# Mutating a minibinder against a cyclic nucleotide-binding domain

The target is a cyclic nucleotide-binding domain-containing protein from the Rhizobium/Agrobacterium group.

Target sequence: MSLNDEVMLLRQVPYFGRIDACKLKLLAFTSSRVCYEPGQTIFHQGDASEAAYVVLRGTADIVATAPGGEMIIGEASAGTMIGEMCLVSDAPRVSTVRATSVLELLRIPRDSFLRLIADNPRMSFEFSRALAETIRDKAAGLARQLARRPERIV

Starting binder sequence: SSYEEELKAALKEAAKILIEYNENMIQLIDILIEENKDDPKKVKKLEKFKKDAIKSLKKAKKSAEDEDIVKNKDEFLKNTSMIDKFDVDLIILQ

Here is the predicted structure of the unmutated complex.
Amino acid sequence: MSLNDEVMLLRQVPYFGRIDACKLKLLAFTSSRVCYEPGQTIFHQGDASEAAYVVLRGTADIVATAPGGEMIIGEASAGTMIGEMCLVSDAPRVSTVRATSVLELLRIPRDSFLRLIADNPRMSFEFSRALAETIRDKAAGLARQLARRPERIV
Amino acid sequence: SSYEEELKAALKEAAKILIEYNENMIQLIDILIEENKDDPKKVKKLEKFKKDAIKSLKKAKKSAEDEDIVKNKDEFLKNTSMIDKFDVDLIILQ
């Protein structure tokens, strides 16, 4: 996959949709490419968070481990970003990610991303705007869940 | 810089939305506690989840009022990262 193809895929990620191609090229250039076979684990729940990933090709399951066993809580495919909250904190992984196909990922190290943001004020602003939009979508989703629940009658 | 003022506005708006997210989450957790009142293990986990959401709410309110939020961006963003944990917790406990 060419650098230009990777940049086009990065632009599909909500956090990167408004960032110009030059800055996305720099992000992709400073990131590494990693591949996994079906059944291999990218990271485990509880692991230290050191990078985010963007799926370039293939599929993965997002899995949570609870006392009752494993649950598939999501899926990732091309253009999906995985573990992106590590870009803003060093909190442990809250889920396991496991390849379900041959999987090619762009690995964005936390320190590389933070350095890029520090050097590019426009990028810092656009990332913060995209974060606000993401939070808004999640808040609206919770509001819809609340609206579907019947009010208790005393 | 001109971008500093725009960044401040964006961060304060994000903080206000994070308040809304946590308020909605706490309401939903309370509903889940009542629905699961016969399962003490699950209620205990839901009450821990609620405590964490209340703590995150208090931090979000502080950030929304923080005139120095650009300088304190890392603490705000760390609090914002709790969304991933809360989304997983909700899926598991719902």

Every verdict on binding here is computed from a predicted structure, and none is measured.

## 1. L18I + V88Y

The starting binder is our first reference. Its L18, in helix 1, grazes target I135, while V88, in helix 3, rests on target I73 and V94. Does L18I + V88Y tend to improve or spoil binding?

Result: It is predicted to spoil it badly. No reliable bound arrangement emerges, and this mutant alone cannot tell us which mutation is responsible.

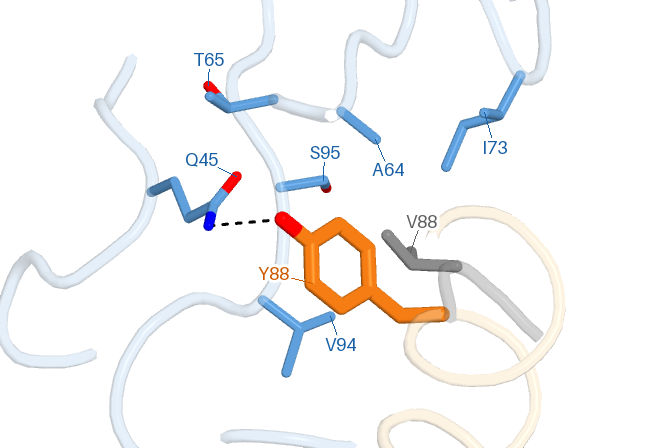
V88Y is shown near target I73 and V94, with the old side chain gray, the new one orange and target residues blue. Only one of the repeated predictions is pictured each time, with dashes for its possible hydrogen bonds; some don't hold up in repeat predictions, and the text doesn't count them.

## 2. V88Y

Suppose V88Y is introduced alone, again replacing the valine that meets I73 and V94 on the target. What happens to binding?

Result: It is expected to weaken greatly. Again the binder finds no convincing placement, so V88Y is enough to do the damage. A spot that suits a compact valine probably has no room for a tyrosine ring.

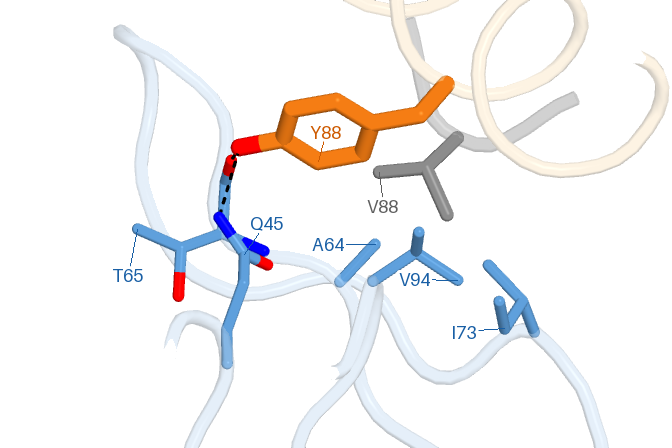
V88Y is shown with target A64, I73 and V94.

## 3. L77V

Binder L77, in helix 3, lies against the target's own V88. Should the L77V mutant bind worse than the reference?

Result: Yes, it is predicted to bind worse. Valine keeps that contact and adds target F127 and L131, but helix 1 shifts its hold: target F125 trades binder E6 and A10 for Y3 and L7, and binder I17 leaves target A132. The shorter side chain may seat the whole binder less well.

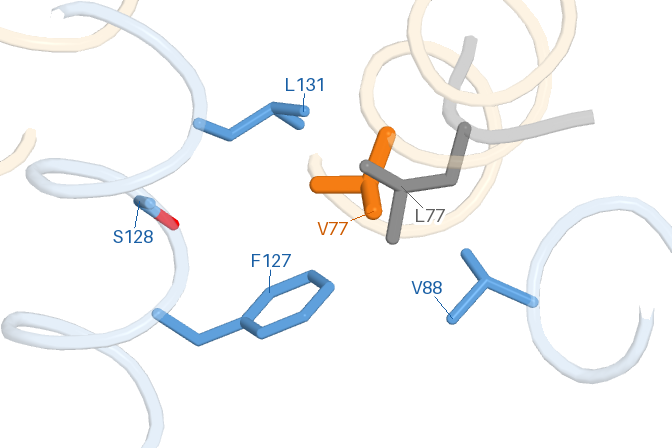
L77V is shown with target V88, F127 and L131.

## 4. T80V

Binder T80, in helix 3, sits against target L131 and I135. Does T80V improve or worsen binding?

Result: It improves predicted binding greatly, and this mutant becomes the reference. Valine keeps the same partners, while binder D84 gains contact with target V94 and binder I91 with target M71. Swapping a hydroxyl for a methyl preserves the shape and probably avoids burying a polar group against hydrophobic side chains.

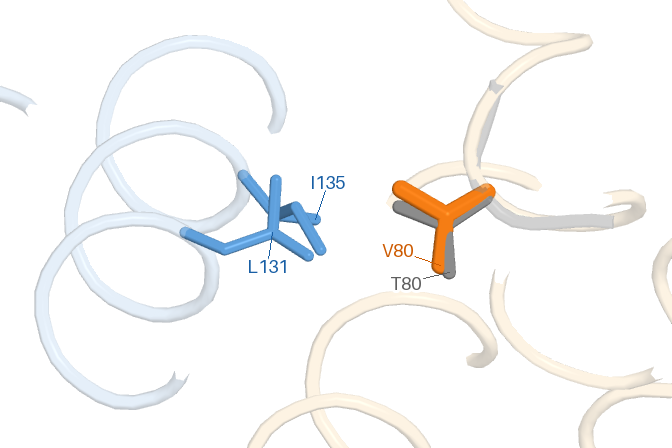
T80V is shown with target L131 and I135.

## 5. L7M + N24S

In binder helix 1, L7 brushes target S124, F125 and S128. Binder N24 hydrogen-bonds to the backbone of target A139 and touches L142 and L146. Does L7M + N24S help or harm binding?

Result: It seems to do neither in the prediction, so the reference stays. Methionine settles against target S124, while serine keeps only target L142. The lost hydrogen bond may matter little, or the mutations may offset each other.

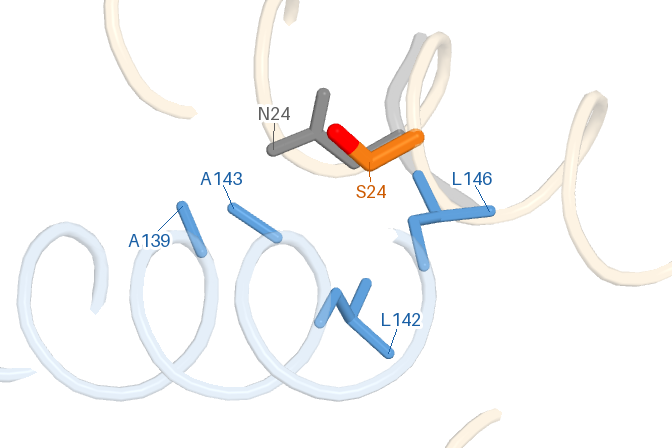
N24S is shown with target A139, L142 and L146.

## 6. E13Y + Y21M

Also in helix 1, binder E13 forms a salt bridge with target R136, and binder Y21 lies across target K138, A139 and L142. What happens if we introduce E13Y + Y21M?

Result: Predicted binding weakens sharply, and no dependable complex emerges. Losing either the charge pair or the broad aromatic surface could be responsible, but we cannot separate them.

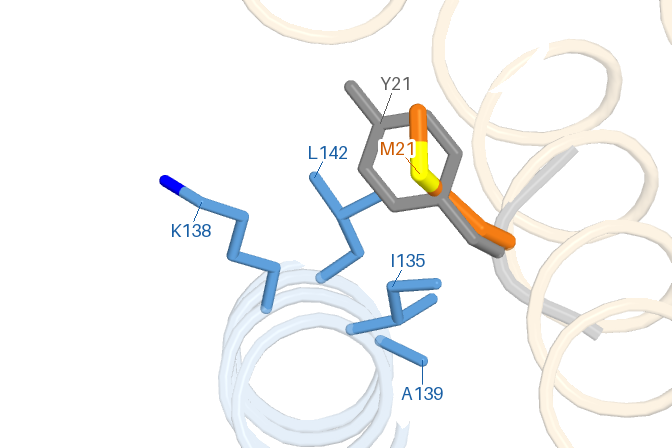
Y21M is shown near target K138, A139 and L142, with the mutant laid onto the earlier design's pose.

## 7. L28I

Binder L28, in helix 1, meets target Q145, L146 and R149. Should we expect L28I to bind worse than the reference?

Result: No, computed binding is about the same, and the mutation is not kept. Isoleucine trades target R149 for L142 and retains the others, suggesting that either hydrophobic shape fits here.

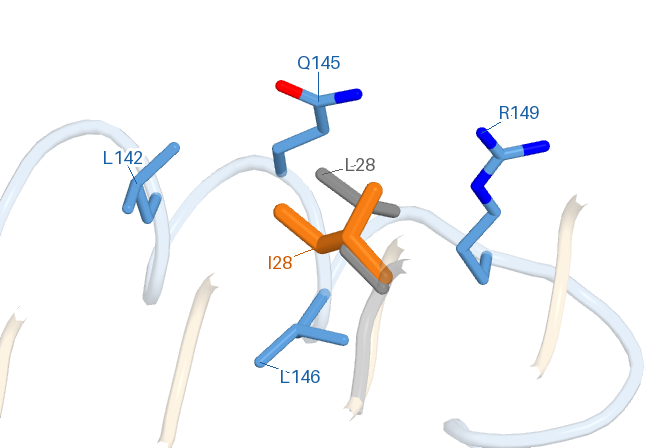
L28I is shown with target L142, Q145, L146 and R149.

## 8. I31V + L90S

Binder I31, in helix 1, lightly contacts target L146 and R149, and binder L90, in helix 3, skims target L142 and Q145. Can you tell me whether I31V + L90S improves or worsens binding?

Result: It worsens predicted binding by a wide margin. The binder docks differently, with V31 against target P121 and S90 making no lasting contact. The old side chains may have supported the binder's own helical packing, though neither mutation is tested alone.

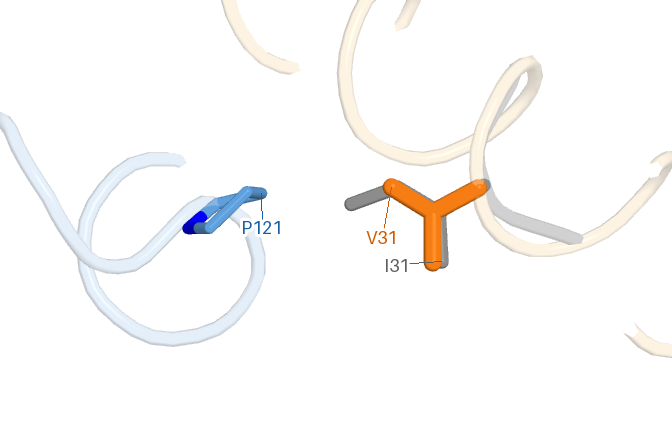
I31V is shown near target P121, with the old binder laid onto the new pose.

## 9. Q27Y

Binder Q27, in helix 1, leans on target L146. Does Q27Y tend to improve or spoil binding?

Result: It is predicted to spoil it. Tyrosine still reaches L146, but binder A10, I17 and E20 lose contact with target S128, A132 and A139, respectively. Accommodating the ring may disturb how the rest of the helix lies.

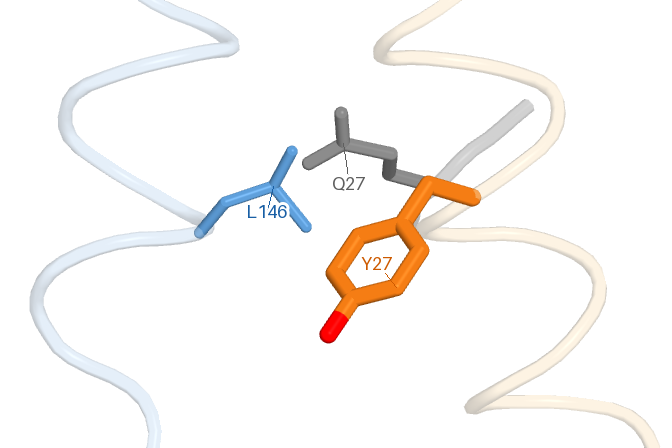
Q27Y is shown with target L146.

## 10. A10D

Binder A10, in helix 1, nestles against target F125 and S128. Suppose we make A10D: what becomes of binding?

Result: It is expected to become much weaker. Aspartate only grazes target R129 and A132, and farther along the helix other contacts with target A132 and A139 disappear, including the hydrogen bond from binder N24. A larger, charged group probably fits poorly in this close approach to an aromatic ring.

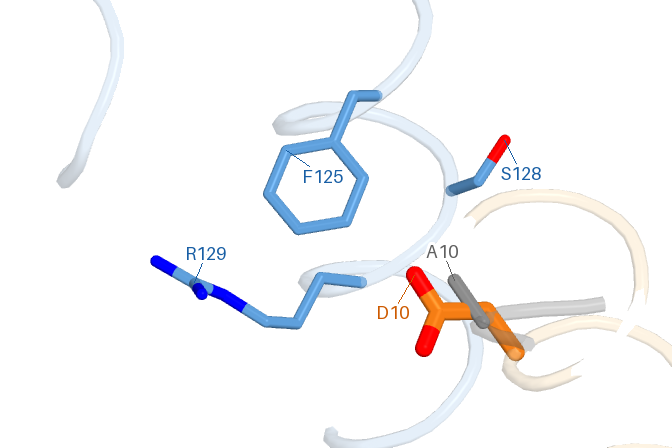
A10D is shown with target F125, S128 and R129.

## 11. D87M

Binder D87, in helix 3, makes a salt bridge with target K138. Should D87M bind worse than the reference?

Result: Yes, far worse in the prediction. Methionine finds no stable partner, and helix 1 loses contacts with target F125 and A139, although binder K85 gains target V94. The charge pair likely helps position the whole binder.

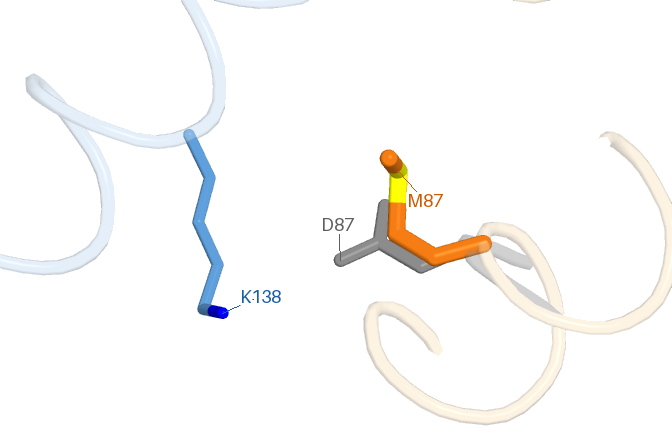
D87M is shown with target K138.

## 12. L7Q

Back in helix 1, binder L7 has only glancing contact with target S124, F125 and S128. Can you tell whether L7Q improves or worsens binding?

Result: It improves modelled binding and joins T80V in the reference. Glutamine hydrogen-bonds to target S124 and S128, while binder D84 loses target V94. The amide plausibly suits these serine hydroxyls better than a loosely fitting leucine does.

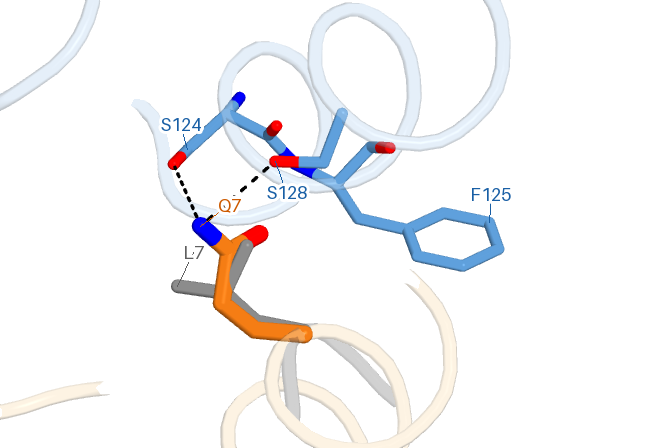
L7Q is shown with target S124, F125 and S128.

## 13. K45V

Binder K45, in helix 2, just reaches P67 in a target loop. Does K45V help or harm binding?

Result: It is predicted to do neither, and the reference stays. Valine has no persistent target contact. Binder Q94 gains a hydrogen bond to target Q145, while helix 1 loses some contacts with target K138 and A139. Position 45 seems peripheral to the interface.

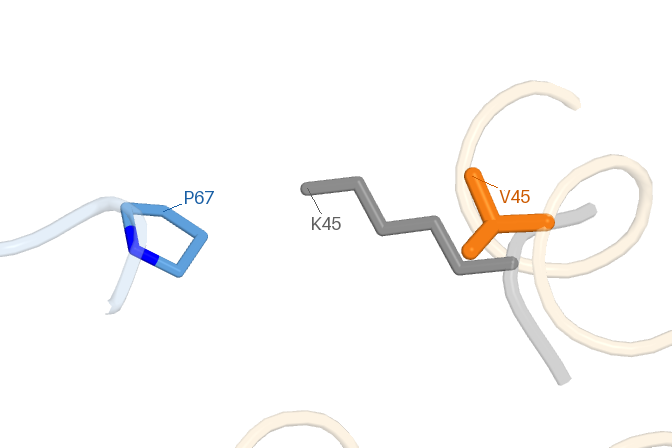
K45V is shown with target P67.

## 14. E6K + I17N

In helix 1, binder E6 touches target F125, and binder I17 rests among target A132, I135 and R136. What happens to binding with E6K + I17N?

Result: It is predicted to improve, and both mutations enter the reference. Lysine still touches F125. Asparagine keeps I135 and R136 and hydrogen-bonds to the backbone of A132. Binder Q7 also gains packing against target S124 and F125, as does binder E13 against target A132. The new hydrogen bond may help seat the helix, but neither mutation can be credited alone.

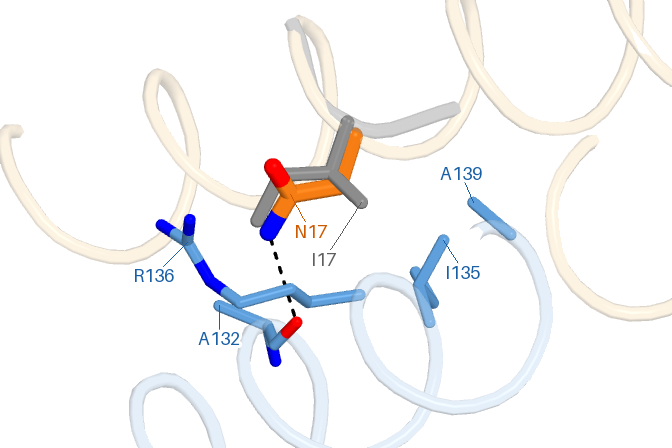
I17N is shown with target A132, I135 and R136.

## 15. Q27R + E35W

Toward the end of helix 1, binder Q27 contacts target L146, and binder E35 forms a salt bridge with target R149. Should Q27R + E35W bind worse than the reference?

Result: No, predicted binding is about the same, and neither mutation is kept. Arginine maintains the L146 contact, while tryptophan finds no regular partner. The lost salt bridge may be worth little because it lies at the interface's edge, where water can compete.

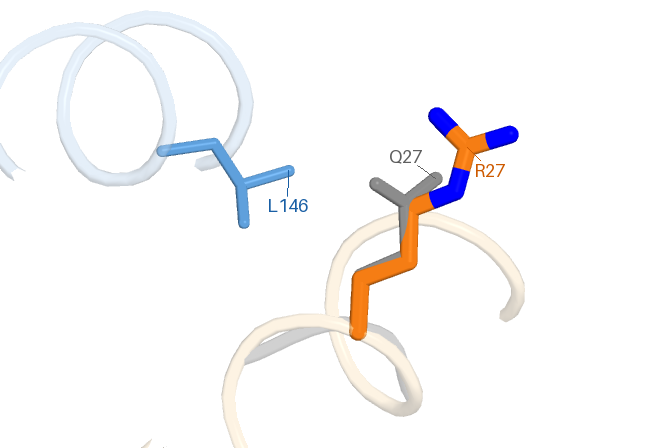
Q27R is shown with target L146.

## 16. L77I

Binder L77 still lies against target V88. Does L77I improve or worsen binding?

Result: Neither, as the prediction looks neutral, so leucine stays. Isoleucine keeps the contact, though binder D84 loses target M85. Since valine fares worse here, side-chain size may matter more than branching.

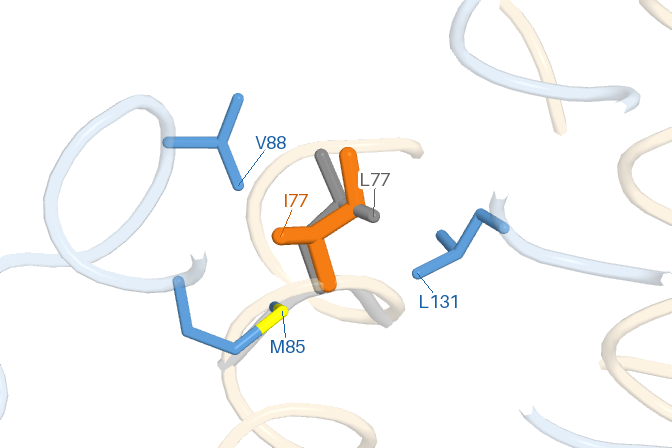
L77I is shown with target M85, V88 and L131.

## 17. Q7F

Binder Q7 now rests against target S124 and F125 and hydrogen-bonds to S128. Suppose we introduce Q7F: how does binding respond?

Result: Little change is predicted, and glutamine stays. Phenylalanine lies against the same residues without the hydrogen bond. Its broad ring may compensate, suggesting that this position can engage the target through either polar bonds or fuller packing.

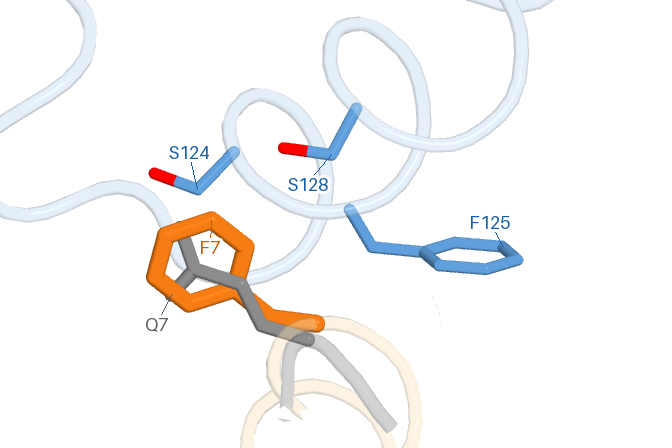
Q7F is shown with target S124, F125 and S128.

## 18. A14Y + I92N

Binder A14, in helix 1, sits against target A132, and binder I92, in helix 3, covers target A64 and A66. Does A14Y + I92N tend to improve or spoil binding?

Result: It is predicted to spoil it severely. Tyrosine spreads over target L131, A132 and I135, while asparagine keeps only A66. Helix 3 gains backbone hydrogen bonds to target S89, but binder V80 loses target I135 and binder D84 loses target M85. The ring may displace helix 3, or the loss of hydrophobic surface at position 92 may loosen it.

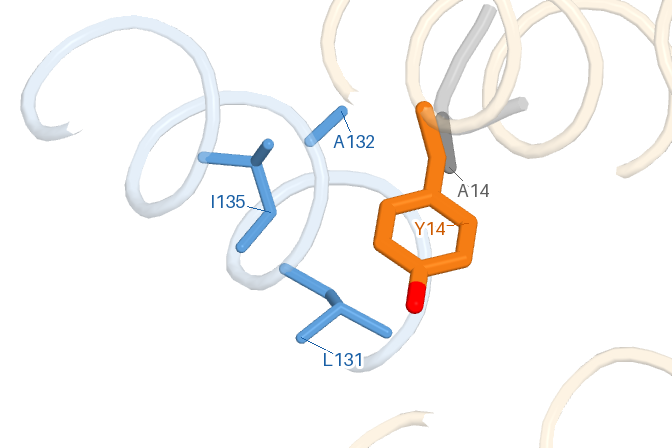
A14Y is shown with target L131, A132 and I135.

## What the target wants from a binder

The best design is mutant 14, which carries E6K + L7Q + I17N + T80V and is predicted to bind far better than the start.

Final binder sequence: SSYEEKQKAALKEAAKNLIEYNENMIQLIDILIEENKDDPKKVKKLEKFKKDAIKSLKKAKKSAEDEDIVKNKDEFLKNVSMIDKFDVDLIILQ

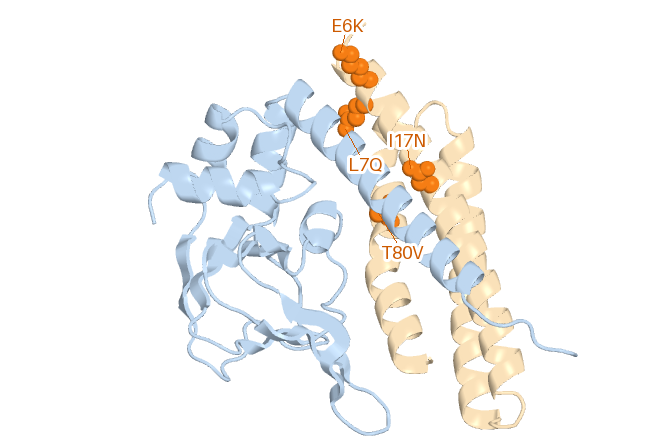
The whole final complex is shown with the target pale blue, the binder pale orange and the side chains that differ from the start as orange spheres.

Binder helices 1 and 3 carry the interface. On helix 3, the predictions favor hydrophobic valine over threonine at 80, against target L131 and I135, and an acidic residue at 87, opposite target K138. They also favor a compact valine at binder position 88 and leucine or isoleucine at 77.

On helix 1, they favor a small alanine at 10 and glutamine or phenylalanine at 7, facing target S124, F125 and S128. Binder K6 and N17 are favored as a pair. Keeping binder E13 with Y21, I31 with L90, and A14 with I92 looks prudent, although these are only tested in pairs. Positions 28, 35 and 45 appear more tolerant.

The predictions argue against tyrosine at binder positions 27 and 88, aspartate at 10, valine at 77 and loss of the charge at 87. They also warn against gaining local contacts at the cost of unseating the rest of the binder.